User: The target is FaeA-like protein.

Target sequence: MGEDSKPGPTPRVSDDEIIDLFRDTDDPVLSTAEVAEQVPLKRRATYNRLRSLADEGRLESKQIGGRNTVWWLAESEKLQPQSFVE

Starting nanobody, numbered sequentially along the chain: QVQLQESGGGLVQAGGSLRLSCAASERSSSIRHMGWFRQGPGKEREFAAAIILKSGRAYYADSVKGRFTISRDNDKNTVYLQMNSLKPDDTAVYYCAAGLDDDDDSDDDHLDVDYWGQGTQVTVSS

Structure prediction before any mutation:
């Protein structure tokens, strides 16, 4: 189903690798620019990936002015083994 | 202009290891990331690994995860690809690649490559 109309190879950065950026950060949110500094993609490609993850419910977002968006993990993605054992 | 020089390719038996190096010219302070692509016989060039030079964060193709490790030495503008547990399917020309930190607003969802090396052959015998 997913990408049946999109030719070409698998993306160089996986969705899980992007999600891991958010799991690894101490910051409560990341801006598009902050994510772009940590992935080998240009800023617009980074934004498109983040938008797609938010549309799928894996990230939340908020536009905070101008062309600035901040992103953070959806509640379902914050699951860690330790959080359920406690 | 950035020039990329690969070294370290060669012939190795399956299960063996090789370490590739790629040095970037000193004029390249604007490089954001460097990495490796490879092209096997009869195949398209494919992504293998990349590293963000500033943070050291690394990315790998699924086919090499756990076996290859990319690292950097920012003082030498050099990245390394440590390739362990090599398989015949790893046989390929390995190309160093670099992407600049610029304002290009590309929406290409693939690794952004501004410069390519000439390639180094890795051959893994069974």
């Amino acid at each position: 189903m997913g990408e049946d109309s999109k030719p070409g190879p698998t993306p160089r950065v996986s969705d899980d690798e992007i999600i891991d950026l958010f799991r690894d950060t101490d910051d409560p949110v990341l801006s598009t620019a902050e994510v772009a500094e940590q992935v080998p993609l240009k800023r617009r490609a980074t934004y498109n990936r983040l938008r797609s993850l938010a549309d799928e419910g894996r990230l939340e977002s908020k536009q905070i002015g101008g062309r600035n968006t901040v992103w953070w993990l959806a509640e379902s993605e914050k699951l860690q083994p330790q959080s359920f054992v406690e | 202009q950035v020039q990329l020089q690969e070294s370290g390719g060669g012939l190795v038996q399956a299960g063996g290891s090789l370490r590739l190096s790629c040095a970037a010219s000193e004029r390249s302070s604007s490089i954001r990331h460097m990495g490796w692509f490879r092209q096997g016989p009869g195949k398209e060039r494919e992504f293998a690994a990349a590293i963000i030079l500033k943070s050291g964060r690394a990315y790998y193709a699924d086919s090499v995860k756990g076996r290859f490790t990319i690292s950097r030495d920012n003082d030498k503008n050099t990245v390394y690809l440590q390739m362990n547990s090599l398989k015949p399917d790893d046989t390929a020309v390995y190309y160093c690649a670099a992407g600049l930190d610029d304002d290009d607003d590309s929406d290409d969802d693939h690794l952004d490559v501004d410069y390519w090396g000439q390639g180094t052959q890795v051959t893994v015998s069974s």

Expert: Every structure and outcome here is computed, and none is measured.

User: What does Asp102Glu do in the binder's CDR3?

Expert: It scores level with the starting design, which remains the reference. The longer acid loses the salt bridge to target Lys42, but new contacts elsewhere, including binder Ala50 against target Pro40, may compensate.

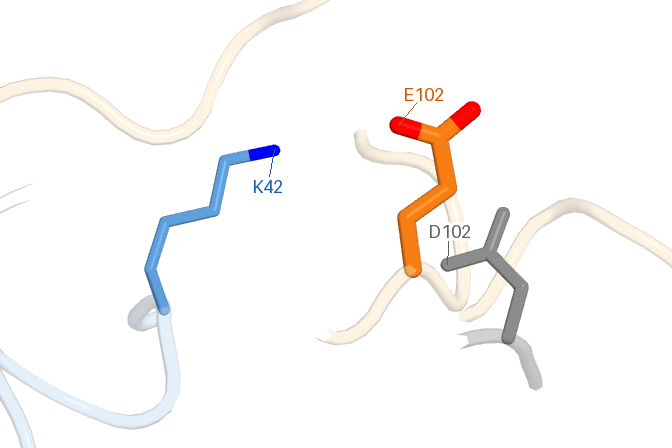
Asp102Glu near target Lys42, with the old side chain gray, the new one orange and target residues blue. Only one of the repeated predictions is pictured each time, with dashes for its possible hydrogen bonds; the discussion ignores those that don't recur across predictions.

User: And Arg57Gly/Asp112Asn, in CDR2 and CDR3?

Expert: The predicted effect is negative, and the variant cannot be placed reliably. Glycine cannot reproduce Arg57's salt bridge to target Asp24 or its contact with Leu21, while Asn112 removes a charge beside target Lys42. Either could matter.

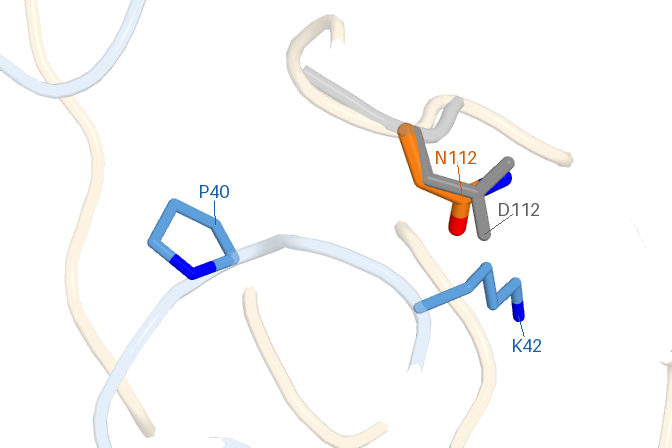
Asp112Asn, overlaid on the earlier pose, with target Pro40 and Lys42.

User: What about Asp108Gln/Asp109Glu in CDR3?

Expert: Predicted binding is about unchanged, so the reference stays. Position 108 hardly reaches the target either way, and Glu109 gives up the salt bridge to target Arg49, which suggests that bridge is dispensable.

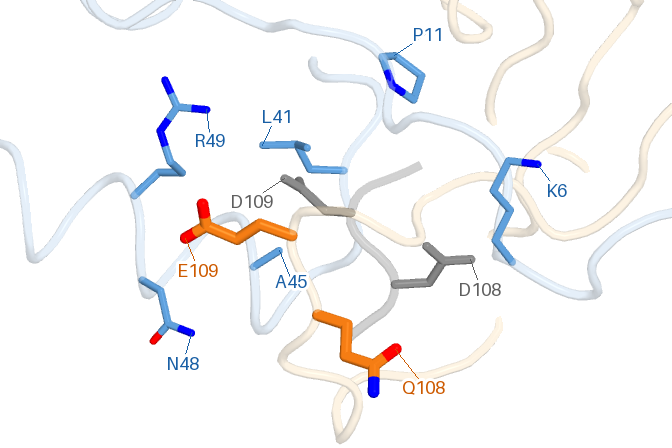
Asp108Gln/Asp109Glu with target residues including Ala45, Asn48 and Arg49.

User: How does Leu111Pro fare in the same loop?

Expert: It scores above the reference and replaces it. Leucine rests on target Pro40, whereas proline only grazes Lys42. The binder shifts, bringing its Ala50 onto Pro40 and losing CDR3 contacts with target Lys42, Arg44 and Ala45. Proline may usefully stiffen the loop, but the contacts alone don't explain the gain.

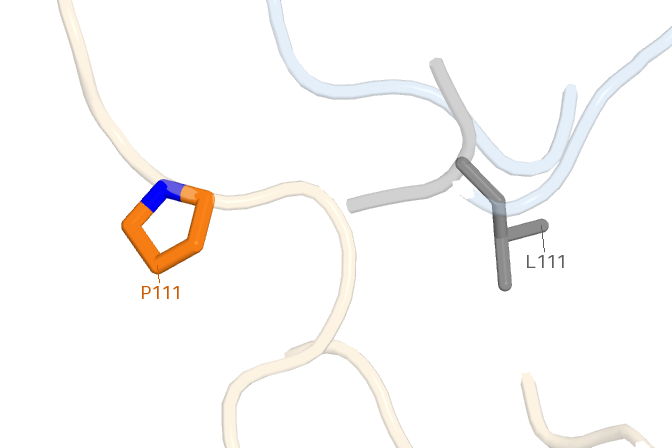
Leu111Pro, with the old binder overlaid on the new pose and no target residue close enough to draw.

User: What happens with Ser55Leu/Tyr59His in CDR2?

Expert: This variant is predicted to bind far worse, and its placement is uncertain. Ser55 hydrogen-bonds to target Gln38, which leucine's side chain cannot do. Tyr59 lies across target Val13, Glu17, Gln38, Val39 and Pro40 and bonds to the Gln38 backbone, a span histidine is probably too short for.

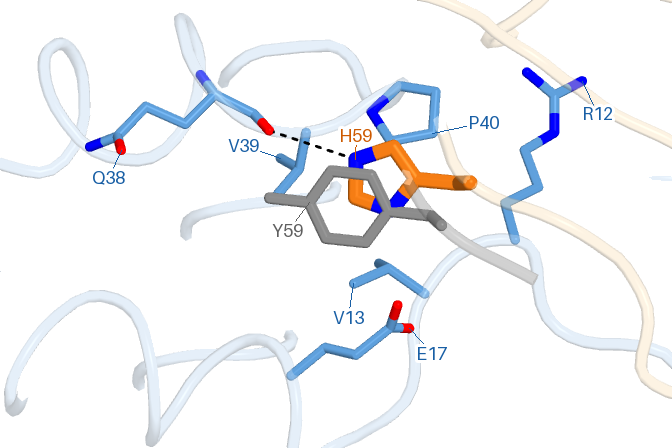
Tyr59His with target Val13, Glu17, Gln38, Val39 and Pro40.

User: And Arg32Ser/Ile52Leu, in CDR1 and CDR2?

Expert: The predicted effect is neutral, and neither change is kept. Serine loses arginine's hydrogen bonds to the backbone of target Ala36 and Leu41, but also removes a positive charge near target Lys42. In a shifted pose, Leu52 still covers target Gln38, Val39 and Pro40 and adds Glu37, so a similar hydrophobic residue seems acceptable.

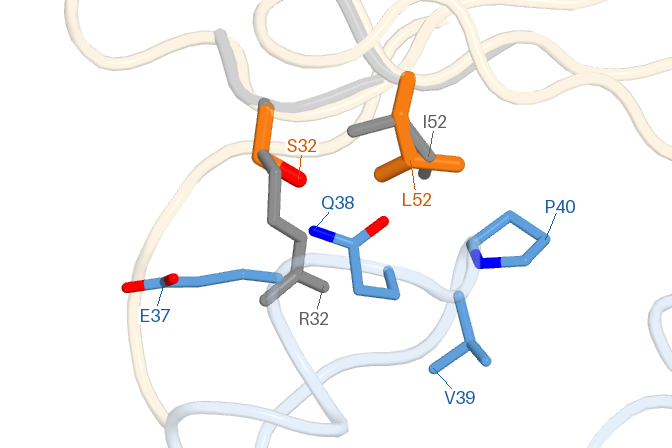
Arg32Ser/Ile52Leu, with the old binder overlaid on the new pose, beside target Glu37 through Pro40.

User: What about Arg57Val/His110Asp, in CDR2 and CDR3?

Expert: It scores below the reference. Asp110 gains a salt bridge to target Lys42, but Val57 loses target Leu21 and Asp24, and binder Ser55 lets go of Gln38. Both variants lacking Arg57 fall behind, suggesting its reach and charge matter, though neither isolates it.

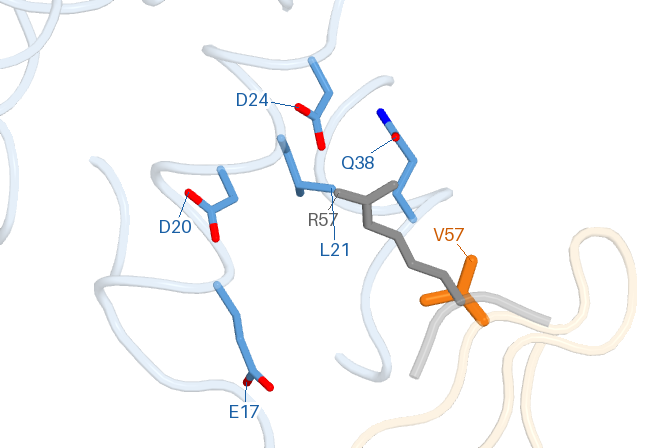
Arg57Val with target residues including Leu21, Asp24 and Gln38.

User: How does Ala50Val/Ile52Asp in CDR2 do?

Expert: The predicted effect is strongly negative, with no dependable binding position. Both original residues touch target Pro40. Valine may crowd it, and aspartate puts a charge where isoleucine offers a nonpolar surface.

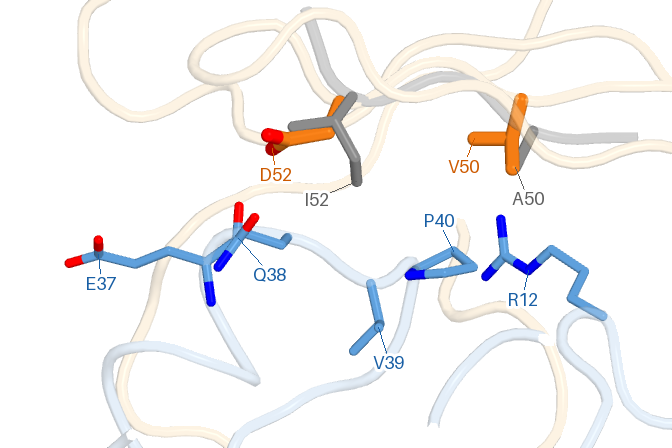
Ala50Val/Ile52Asp with target residues including Gln38, Val39 and Pro40.

User: And Tyr59Trp alone?

Expert: It is predicted to bind worse. Tryptophan keeps tyrosine's contacts and adds target Ile18, but the binder shifts. Its Asp109 gains salt bridges, while its Arg32 leaves target Glu37 and its Phe47 leaves target Arg12. The larger ring may disturb the surrounding fit.

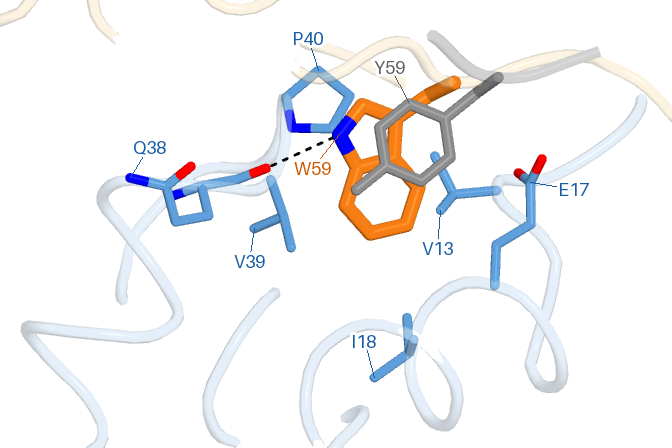
Tyr59Trp with target Val13, Glu17, Ile18 and Gln38 through Pro40.

User: What comes of His33Asn/Gly99Ala, in CDR1 and CDR3?

Expert: The predicted effect is positive, making this the reference. Asn33 touches target Pro40 as histidine does, Ala99 skims target Lys42 as glycine does, and binder Asp112 gains contact with Lys42. Such similar contacts leave the cause unclear, though alanine could steady the loop.

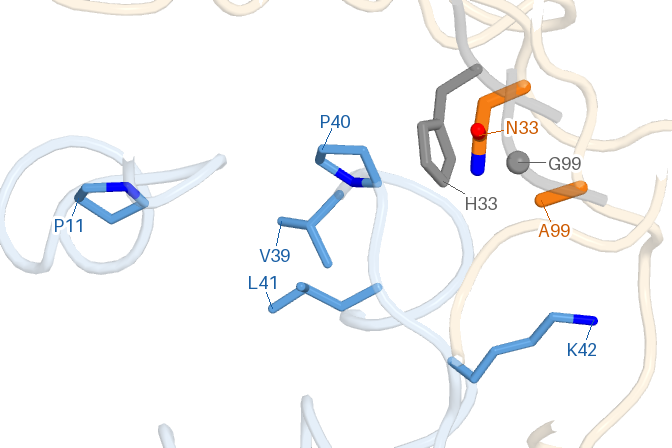
His33Asn/Gly99Ala with target residues including Pro40 and Lys42.

User: What about Ser55Val/Asp103Leu, in CDR2 and CDR3?

Expert: This pair scores below the reference. Val55 loses the hydrogen bond to target Gln38, Leu103 loses a salt bridge to target Arg43, and binder Asp112 slips off Leu41. Nonpolar side chains seem poorly matched to these polar partners.

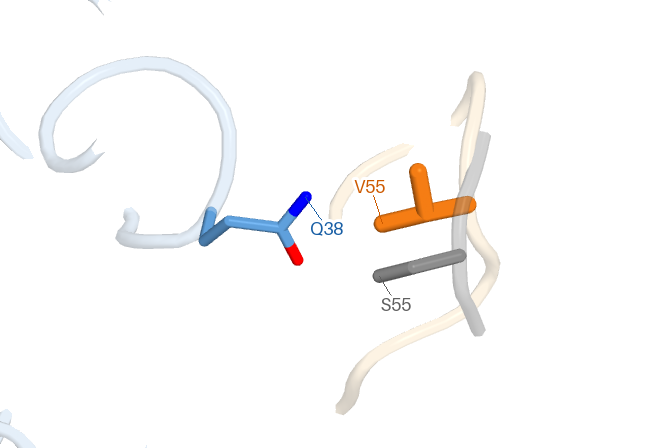
Ser55Val beside target Gln38.

User: And Asp112Leu/Val113Trp in CDR3?

Expert: It scores far below the reference. Asp112 touches target Arg12, Leu41 and Lys42 and bonds to the Lys42 backbone, while leucine holds no lasting contact. Trp113 settles against target Pro11 as the pose moves. The lost acid, the added bulk or both may be responsible.

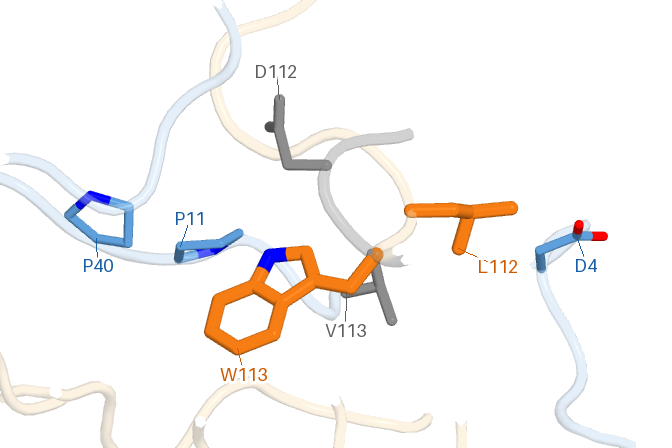
Asp112Leu/Val113Trp, with the old binder overlaid on the new pose, beside target Asp4, Pro11 and Pro40.

User: How does Ala50Lys/Ser55Thr in CDR2 fare?

Expert: It is predicted to bind much worse and has no trustworthy pose. Threonine retains a hydroxyl for target Gln38, so suspicion falls more on the long, charged lysine replacing alanine against target Pro40. That is only an inference.

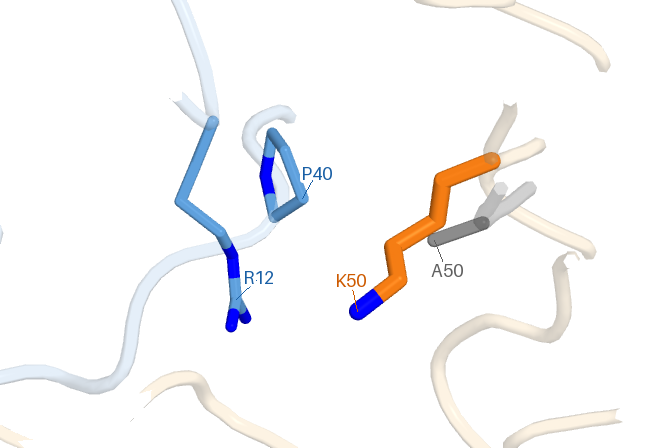
Ala50Lys with target Arg12 and Pro40.

User: What does Tyr59Asn/Val113Arg do?

Expert: The predicted effect is heavily negative, leaving the placement unresolved. Asparagine lacks the ring that covers target Val13, Val39 and Pro40, and Arg113 could be repelled by target Arg12, which valine just brushes.

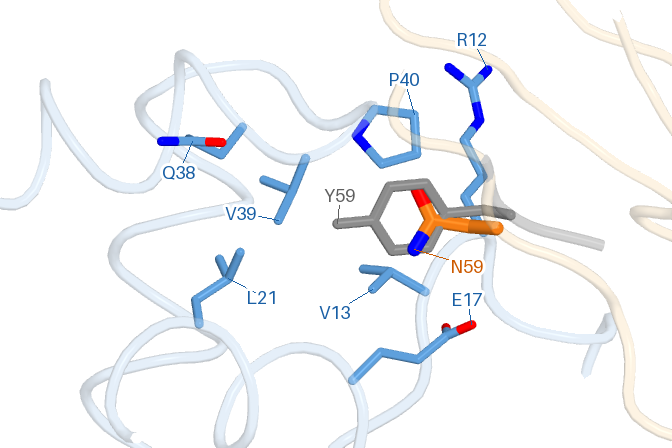
Tyr59Asn with target residues including Val13, Glu17, Val39 and Pro40.

User: And Asn33Glu/Ile52Gln?

Expert: This variant scores far below the reference, with no credible pose. Both positions meet target Pro40, whose nonpolar ring probably suits neither an acid at 33 nor an amide in place of Ile52.

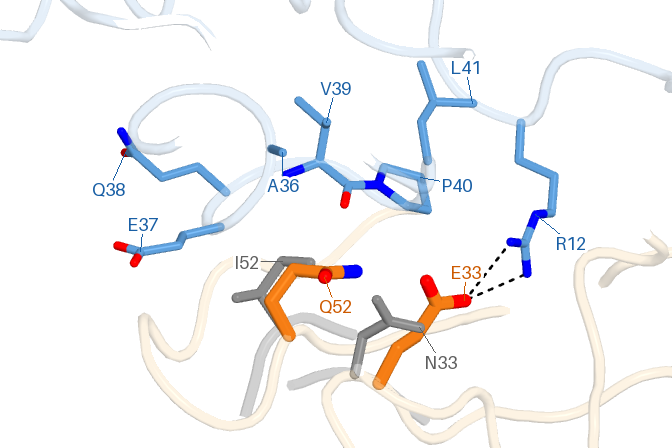
Asn33Glu/Ile52Gln with target residues including Gln38, Val39 and Pro40.

User: What about Tyr59Arg/Asp112Glu?

Expert: It is predicted to bind far worse, again without a reliable placement. Arginine trades tyrosine's ring for a flexible, charged chain on a largely nonpolar patch. Glu112 keeps the negative charge near target Arg12 and Lys42 but reaches farther.

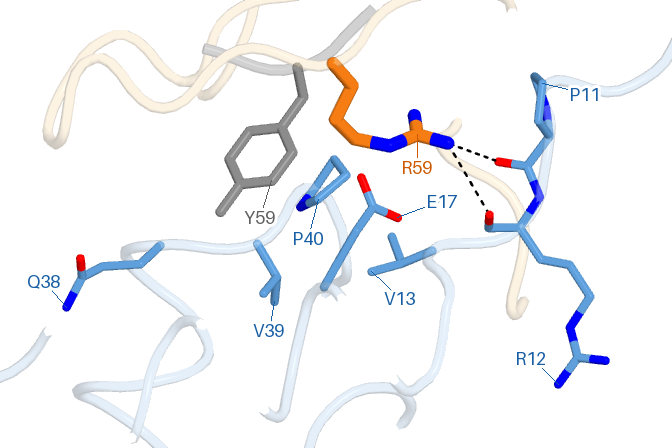
Tyr59Arg with target residues including Arg12, Val13, Glu17 and Pro40.

User: And Ser106Thr/Asp112Glu, both in CDR3?

Expert: The pair scores above the reference and takes its place. Position 106 has no stable contact before or after. Glu112 keeps target Leu41 and the bond to the Lys42 backbone, while its other contacts move from Arg12 and Lys42 to Thr10 and Pro11. Binder Asp102, Asp109 and Pro111 gain polar links to target Arg43, Arg44 and Lys42, respectively. Glutamate is evidently tolerated, which points to Tyr59Arg as the previous variant's problem.

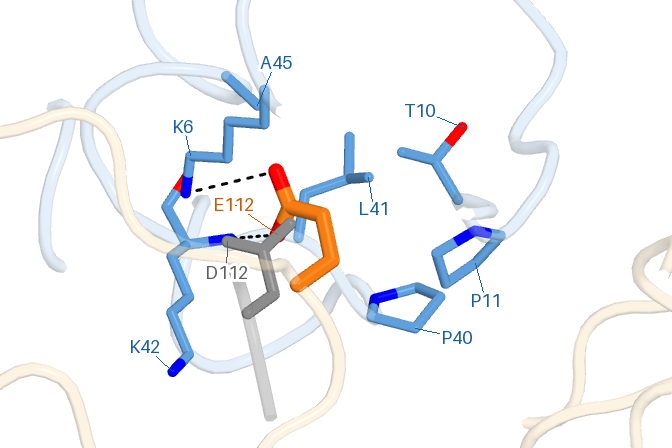
Asp112Glu with target residues including Thr10, Pro11, Leu41 and Lys42.

User: What happens with Arg32Lys/Val113Thr?

Expert: It is predicted to bind better and becomes the reference. In the preceding design, Arg32 bonds to the backbone of target Ala36, and lysine extends this to Val39 and Leu41 while still touching Glu37. Thr113 is about valine's size but adds a hydroxyl that bonds to target Arg12. Either gain may help offset the lost salt bridge from binder Asp109 to target Arg44.

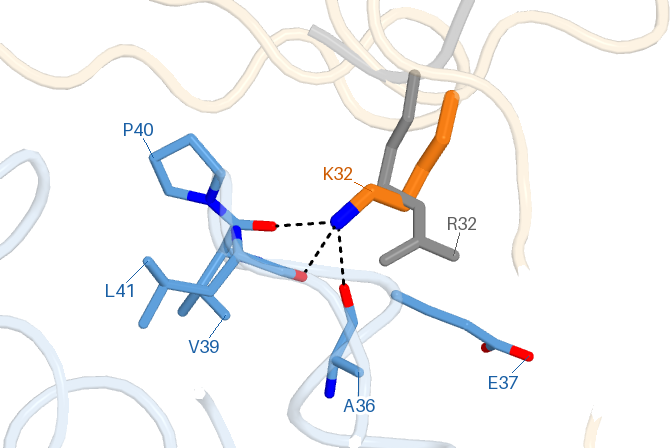
Arg32Lys with target Ala36, Glu37, Val39, Pro40 and Leu41.

User: Which design comes out best overall?

Expert: This last one, which carries Arg32Lys/His33Asn/Gly99Ala/Ser106Thr/Leu111Pro/Asp112Glu/Val113Thr. It scores far above the start, and its interface is modelled with confidence.

Final sequence: QVQLQESGGGLVQAGGSLRLSCAASERSSSIKNMGWFRQGPGKEREFAAAIILKSGRAYYADSVKGRFTISRDNDKNTVYLQMNSLKPDDTAVYYCAAALDDDDDTDDDHPETDYWGQGTQVTVSS

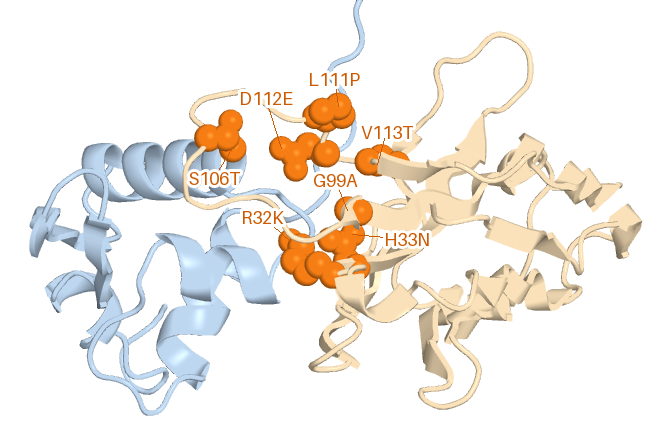
The final complex, with the target pale blue, the binder pale orange and side chains that differ from the start as orange spheres.

User: What does this target want from a binder?

Expert: The predictions favor a close fit around target Gln38, Val39 and Pro40: tyrosine at binder position 59, isoleucine or leucine at 52, a small alanine at 50 and a compact, neutral asparagine at 33. Around that core, they favor Ser55 for target Gln38, Arg57 for target Leu21 and Asp24, and Lys32 for the exposed target backbone. Framework Lys65 pairs with target Glu17 but is never varied.

Facing the basic target residues Arg12, Lys42 and Arg43, the favored CDR3 offers acids at 102, 112 and 114 and a small hydroxyl at 113, with proline at 111. Not every salt bridge counts, as those from 102 and 109 can be lost without an overall penalty.

The predictions argue against replacing Tyr59, adding bulk or charge against target Pro40, putting large residues at 113, and stripping the polar groups from 55, 57 or 112. Most of these lessons come from paired changes, so each position's share remains uncertain.